A phenylalanine sits on a loop beside a stretch of beta sheet, offering its aromatic ring to an approaching helix. It belongs to the target, an SRPBCC family protein from Streptomyces, and shares the site with an acidic loop and a short run of helix.

The target's sequence is: MYTPPARRVNFIFVPPEDDAGAWNFRMDDFTQRLQNGFPGAWLQDEGRTGPRGAETFAFEIELDPGEWIEGLVTSPFENIASVTVEKATTREGACFAAWLRDIYVPTPDLVQFTTEFALGNGIDGQWPLPADGDADALAEVLQAHIDEVEELLGEEG

The starting design, a 64-residue minibinder, is: MRRREERRARKEERLRYLQRKEEEIEKRIENENFKDPKAKSKLKQQLVIIQAEIVFLEDWLSAN

Predicted complex (target, then binder):
Amino acid sequence: MYTPPARRVNFIFVPPEDDAGAWNFRMDDFTQRLQNGFPGAWLQDEGRTGPRGAETFAFEIELDPGEWIEGLVTSPFENIASVTVEKATTREGACFAAWLRDIYVPTPDLVQFTTEFALGNGIDGQWPLPADGDADALAEVLQAHIDEVEELLGEEG
Amino acid sequence: MRRREERRARKEERLRYLQRKEEEIEKRIENENFKDPKAKSKLKQQLVIIQAEIVFLEDWLSAN
């Protein structure tokens, strides 16, 4: 059976759409907890980025020995942020998402996501991340999103 | 060549669109009288996502 190559996307993790402050986000807390969860994490204060100046940190974390992913956390308002993992497979995205859901956010039902793949193709909206399940289950959810986007694009073209 | 210039032009157009939308949403957040606090939260959430995409586009355009 033909299996196409794995797609790498930027996964954007956010609070629920109607409760943008639900994480009670603080950058100093997030960066400290990221380092606790991923010893050896590299962090860089990027200052304010984008035309309206959102506080931004870049990070690199090691998911498995020798396997590093890059990410970005941006906070345009007090208590409100998004966290992106860049150029990640669904496994890598799910690994991070499980930590975010289970360790960082106040309760496990507070994570939703989108991708630059969906946004760049005009597909708006946020998808729920399941409040339970392991990283393999989360990877299936992330893959289903990618498959849905691909199907919508294929039907149009 | 021509395809590379077209890809860059589309991303520049997307960036300009997002920057205008960002400005419009910021003005609404600052000026609109929200009866429903969830409506204000939805606008802030839209802005969070827009700003993340702007960062990605700016990084891409800087490198290409």

That phenylalanine, target F77, meets binder I29, K44 and L47. The binder's second helix supplies most of the interface: K38, S41, K42 and Q45 line the target's acidic loop around D18, V48 and F56 lie on the sheet, and I49 and E53 touch target L119. Nothing here is measured in a lab; the structures and the effect of each substitution are all computed.

Incorporating K44->L is predicted not to alter affinity. Leucine rests against target F77 and I80 just as lysine does, which suggests that this contact uses the lysine's carbon chain more than its charge. Only improvements are carried forward, so K44 stays.

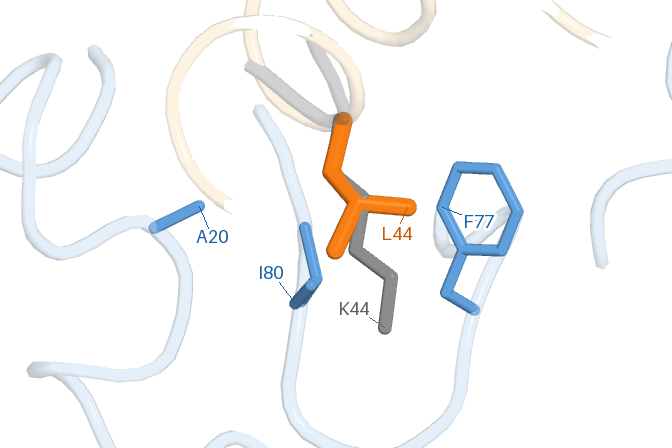
K44->L beside target A20, F77 and I80, with the old side chain gray, the new one orange and target residues blue. In every panel, a dashed line is a polar contact in that particular model; the discussion ignores those that don't recur across predictions.

What S41->D/Q45->R/E58->A does, in the model, is leave binding as it was. Aspartate gives up serine's hydrogen bonds to the acidic loop's backbone and brings a negative charge near target D19. Arginine covers more of that loop and adds a hydrogen bond to target Q112, so loss and gain may cancel. Position 58 makes no lasting contact.

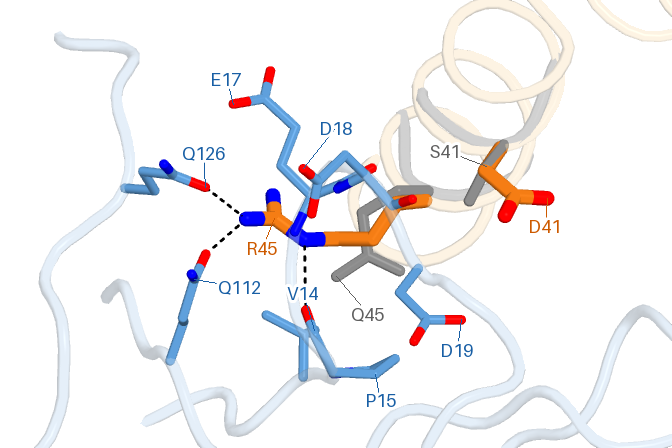
Q45->R and S41->D among target P15, E17, D18, D19, Q112 and Q126.

Next comes K42->Y/K44->L/F56->A, whose predicted binding is weaker than that of the best design so far, with no reliable placement on the target. Since K44->L is tolerated alone, suspicion falls on the other two: K42 lies against target E17 and D18, and alanine removes a ring that covers target N10, I12, T84 and E116.

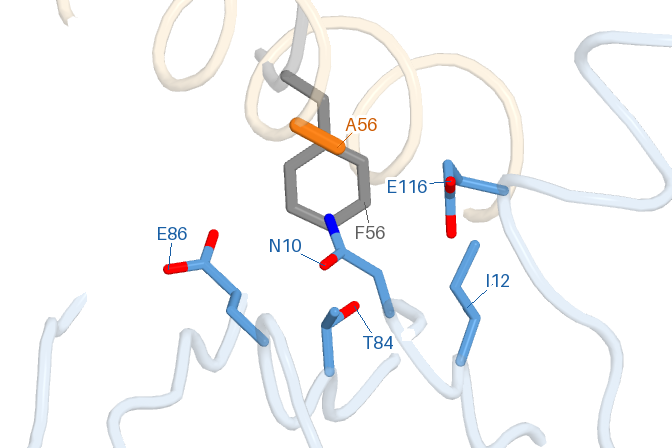
F56->A over target N10, I12, T84, E86 and E116.

Incorporating K38->R/K44->E/E53->I is expected to reduce affinity. The new contacts are uncertain. The original residues form a salt bridge to target D18 and touch target F77, I80 and L119; glutamate may suit the nonpolar F77 patch poorly, but no substitution is isolated.

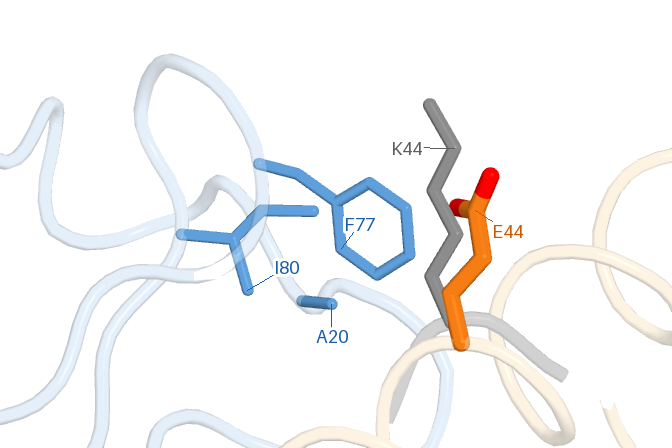
K44->E near target A20, F77 and I80.

What E22->D/S41->T/V48->I does is reduce predicted binding, leaving the complex poorly defined. These modest changes affect contacts with target P51, the acidic loop, and P76 and S82, respectively. An extra methyl group at binder position 41 or 48 might crowd a close fit.

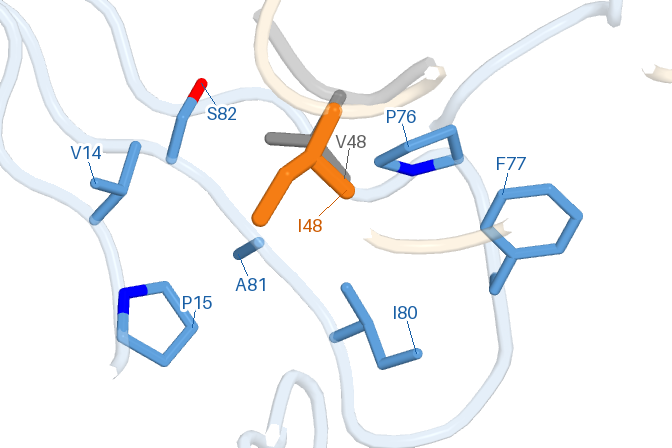
V48->I among target V14, P76, F77, I80 and S82.

For R14->M/S41->H/Q45->E/E53->T, computed binding is far weaker than that of the best design so far, and no dependable arrangement emerges. Binder R14, S41 and Q45 all hydrogen-bond to the target's backbone, so several anchors are replaced at once. Glutamate at 45 may also be repelled by the acidic loop.

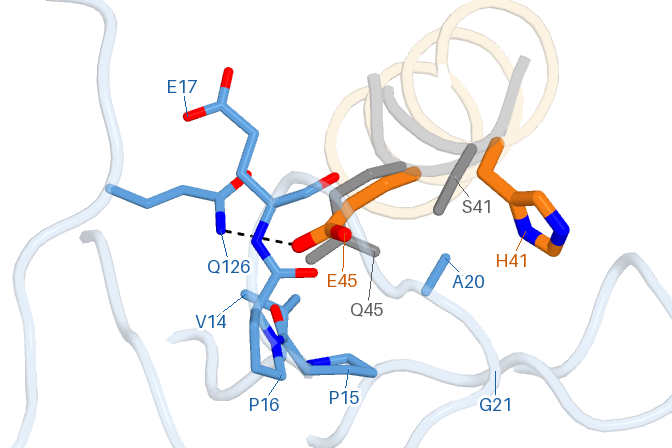
Q45->E and S41->H beside target P15, P16, E17, A20 and Q126.

Incorporating E23->W is predicted to leave affinity about the same. Neither side chain at this first-helix position keeps in touch with the target, so the large ring apparently has nothing to contribute.

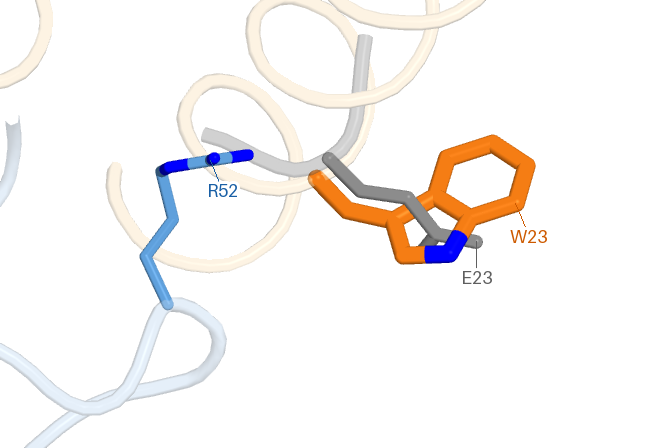
E23->W with target R52.

What S41->Y does, basically, is cut predicted binding sharply. Serine's small hydroxyl group hydrogen-bonds to the backbone of target D18, D19 and A20, whereas the tyrosine variant cannot be placed with confidence. The likely lesson is that a bulky, rigid ring does not fit against this loop.

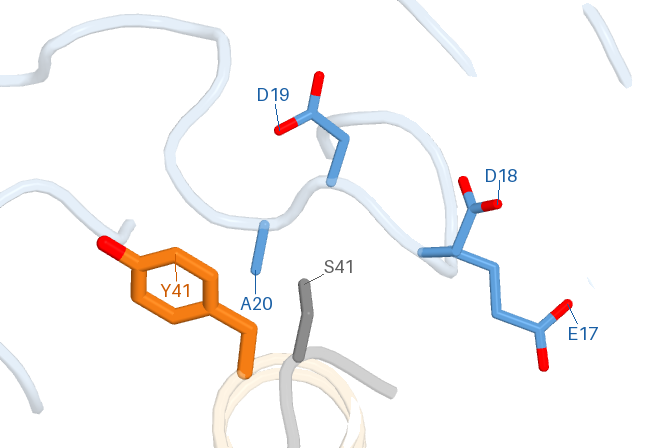
S41->Y beside target E17, D18, D19 and A20.

For L57->V, modelled binding is far stronger than that of the best design so far, and the substitution is kept. Leucine has no stable contact, and valine only grazes target E116, which hardly explains the gain. Elsewhere, binder K11 and E30 form salt bridges with target E116 and R52, and binder E26 meets target P51. The smaller side chain may let the first helix settle differently.

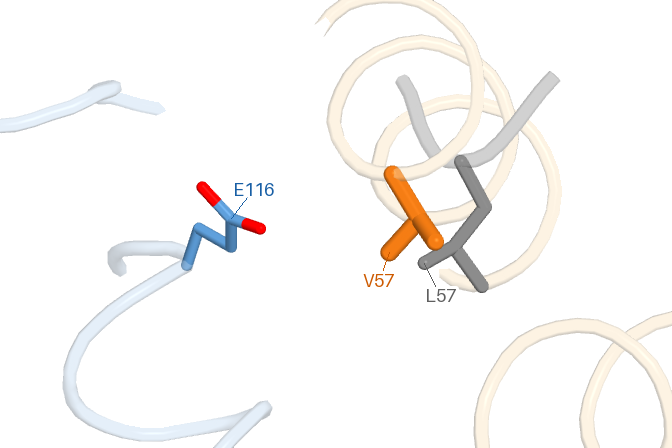
L57->V with target E116.

Incorporating K11->F/I49->S/V57->H is expected to reduce affinity greatly, and the binder's position becomes uncertain. Phenylalanine cannot keep the salt bridge to target E116, serine offers little of isoleucine's nonpolar surface to target L119 and Q126, and the helpful valine is gone. Any of these could be responsible.

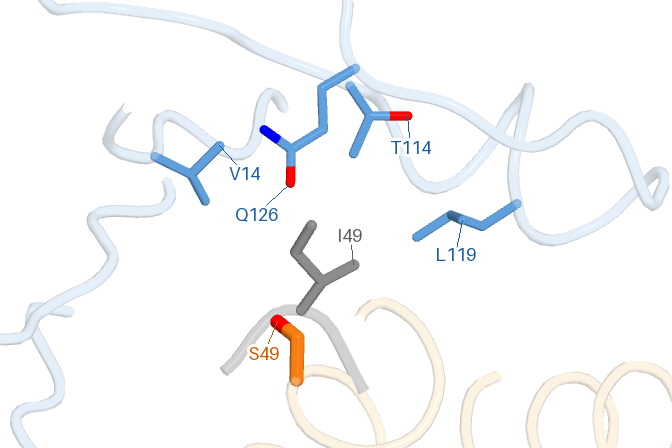
I49->S among target V14, T114, L119 and Q126.

What K42->R/Q51->L/D59->K does is boost predicted binding, so all three are carried forward. Arginine adds a salt bridge to target D18. Leucine nestles against target P51, R52 and P76, where glutamine only brushes the surface. Lysine turns a repulsion from target E86 into a salt bridge. Each is chemically sensible, but their shares cannot be separated.

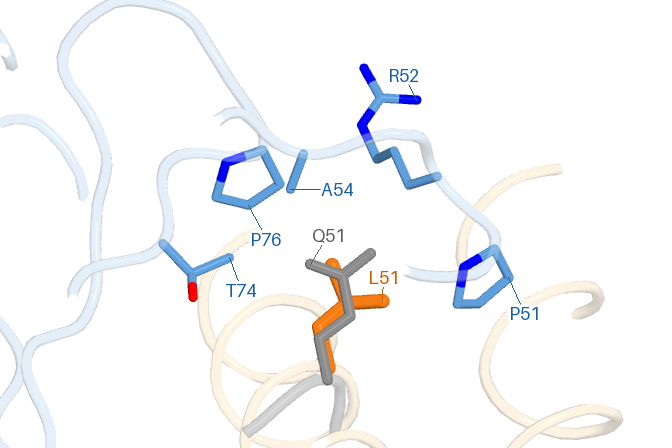
Q51->L among target P51, R52, A54, T74 and P76.

The E26->S variant has computed binding on par with that of the best design so far, and is set aside. Binder E26 by now forms a salt bridge with target R52; serine replaces it with a hydrogen bond, which seems to serve about as well.

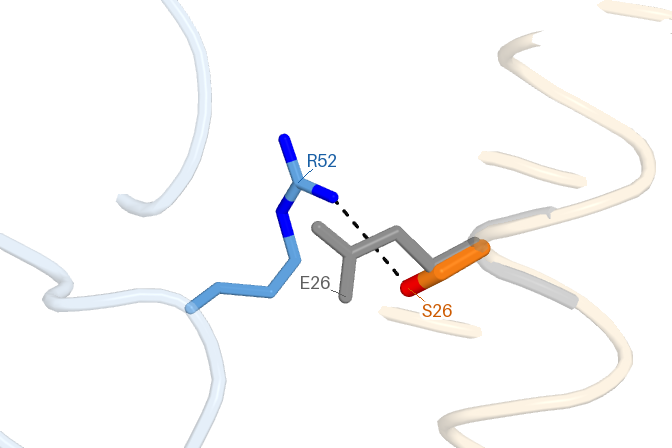
E26->S beside target R52.

Incorporating K44->I/Q45->N/E58->L is predicted not to alter affinity, so the design is unchanged. Isoleucine keeps target F77 but loses I80, asparagine preserves the hydrogen bonds to the backbone of target P15 and P16, and leucine skims target G50. The shorter amide appears able to do glutamine's job.

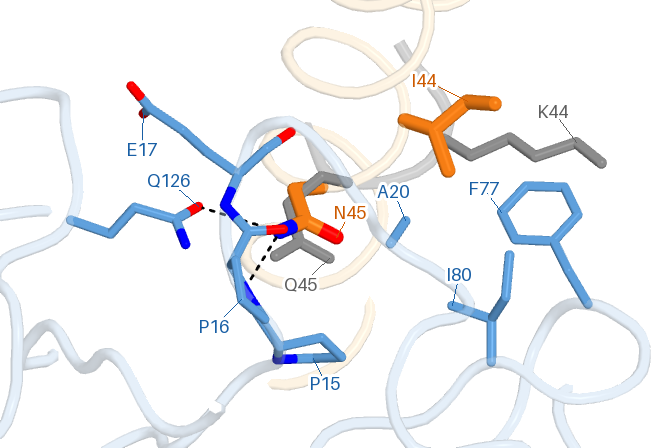
Q45->N and K44->I with target P15, P16, F77, I80 and Q126.

What S41->Q/K44->I/L47->V does is strengthen modelled binding, making this the best design so far. Glutamine gives up most of serine's backbone hydrogen bonds, but keeps the one to target A20 and lies along D18 and D19, perhaps bending where tyrosine cannot. Binder I44 and V47 stay on target F77, and binder V48 joins them. The gain could come from either loop.

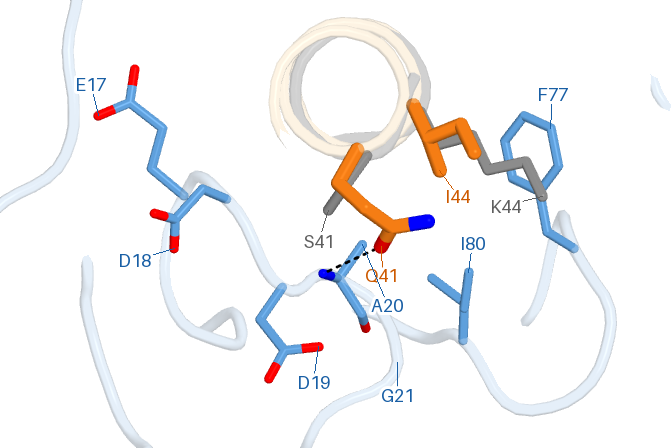
S41->Q and K44->I with target D18, D19, A20, F77 and I80.

With V48->I alone, predicted binding is far weaker than that of the best design so far. Isoleucine keeps target S82 but trades F77 for I80. Nearby, binder Q45 loses its hold on target P16 and A20, and binder I49 leaves target V14. In this setting, the added bulk seems to nudge the helix out of place.

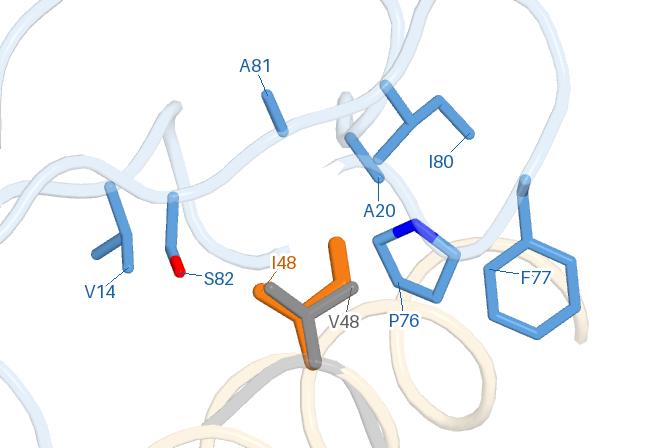
V48->I among target V14, A20, F77, I80 and S82.

Incorporating I44->M/V47->R/E53->S is expected to lower affinity. Methionine and arginine both still touch target F77, but the arginine brings positive charge close to target R52. Serine exchanges contact with target L119 for a hydrogen bond to E116. The repulsion or the lost packing could outweigh that bond.

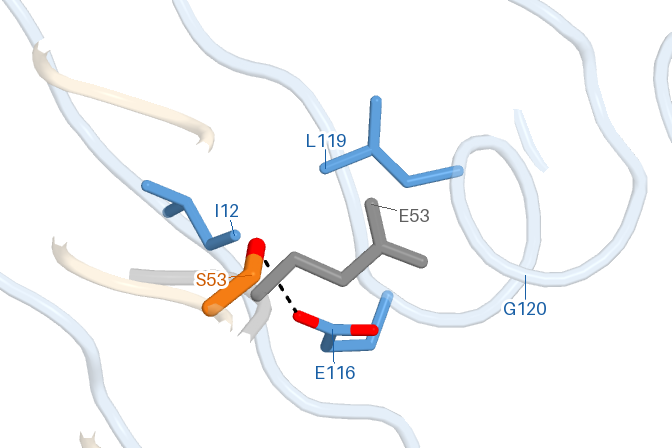
E53->S near target I12, E116, L119 and G120.

What R42->P/I44->A/F56->Y does is weaken predicted binding severely, with no trustworthy complex to inspect. Proline tends to disrupt a helix, here beside target E17 and D18. Alanine has less to offer target F77, and tyrosine adds a hydroxyl where the ring meets the target's sheet. The cause remains unresolved.

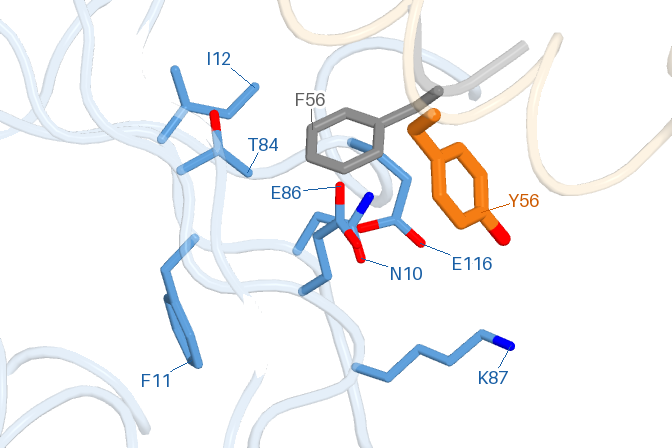
F56->Y over target N10, I12, T84, E86 and E116.

For R10->K/Q45->N/V55->L/F56->L, computed binding is stronger than that of the best design so far, and all four are kept. Asparagine hydrogen-bonds to the backbone of target P16 and E17. Binder L55 reaches target T49 and T74 instead of L72, while binder L56 covers the same residues as phenylalanine, so the ring seems dispensable. Binder position 10 stays clear of the target, and binder K21 gains a salt bridge to target D124. No substitution can claim the gain alone.

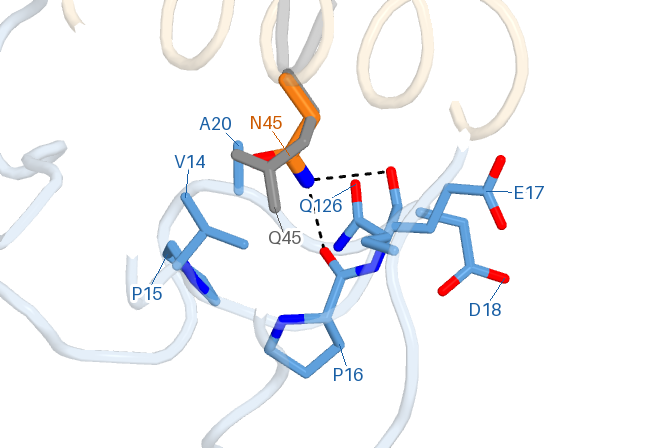
Q45->N beside target V14, P15, P16, E17, A20 and Q126.

Incorporating V48->I into this design is predicted not to alter affinity, and valine stays. Isoleucine now keeps target F77, loses S82 and reaches V14, P15, P76 and I80. The shorter side chain at binder position 45 may leave it room, although three other positions also differ. A substitution's effect can depend heavily on its surroundings.

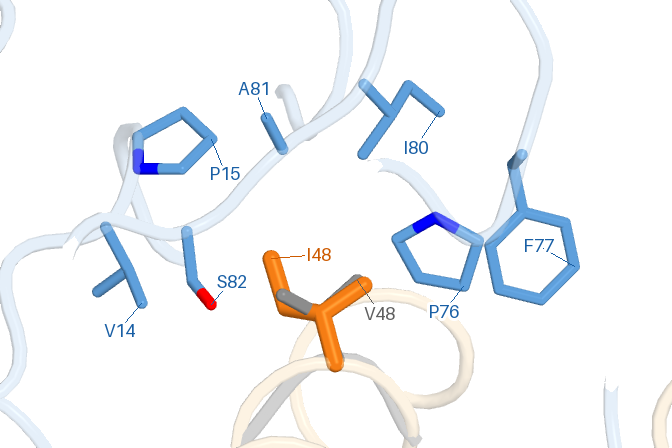
V48->I among target V14, P15, P76, F77, I80 and S82.

The best design overall carries R10->K/S41->Q/K42->R/K44->I/Q45->N/L47->V/Q51->L/V55->L/F56->L/L57->V/D59->K. Its interface is modelled with confidence, and its predicted binding is far stronger than that of the starting design.

Its sequence is: MRRREERRAKKEERLRYLQRKEEEIEKRIENENFKDPKAKQRLINQVVIILAEILLVEKWLSAN

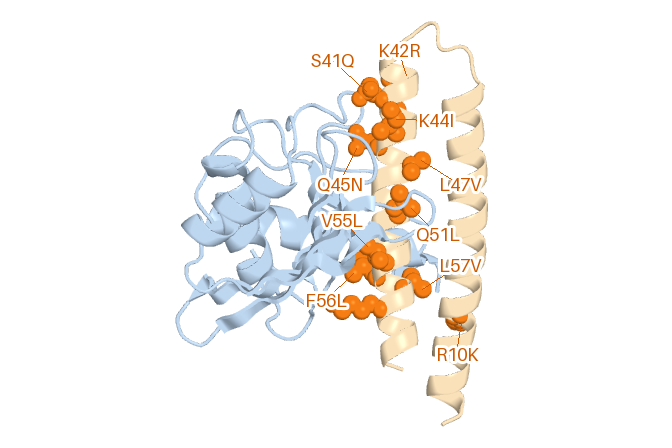
The whole final complex, with the target pale blue, the binder pale orange and the side chains that differ from the start as orange spheres.

The predictions favor a second helix with an aliphatic face: I44, V47 and V48 around target F77, I49 against target V14 and L119, L51 by target P51 and P76, and L55 and L56 across the sheet. Valine is the safer choice at 48, and valine at 57 gives the only gain traced to a single substitution, despite hardly touching the target.

Along the acidic loop, they favor polar side chains that hydrogen-bond to backbone, such as glutamine or serine at 41 and asparagine or glutamine at 45. Around the rim they favor positive charge, with binder K38 and R42 at target D18, and binder K11, K21 and K59 at target E116, D124 and E86. They argue most clearly against tyrosine at 41. On the weaker evidence of combined substitutions, they also discourage proline at 42, acidic residues at 44 or 45, arginine at 47, and very small side chains at 44, 49 or 56.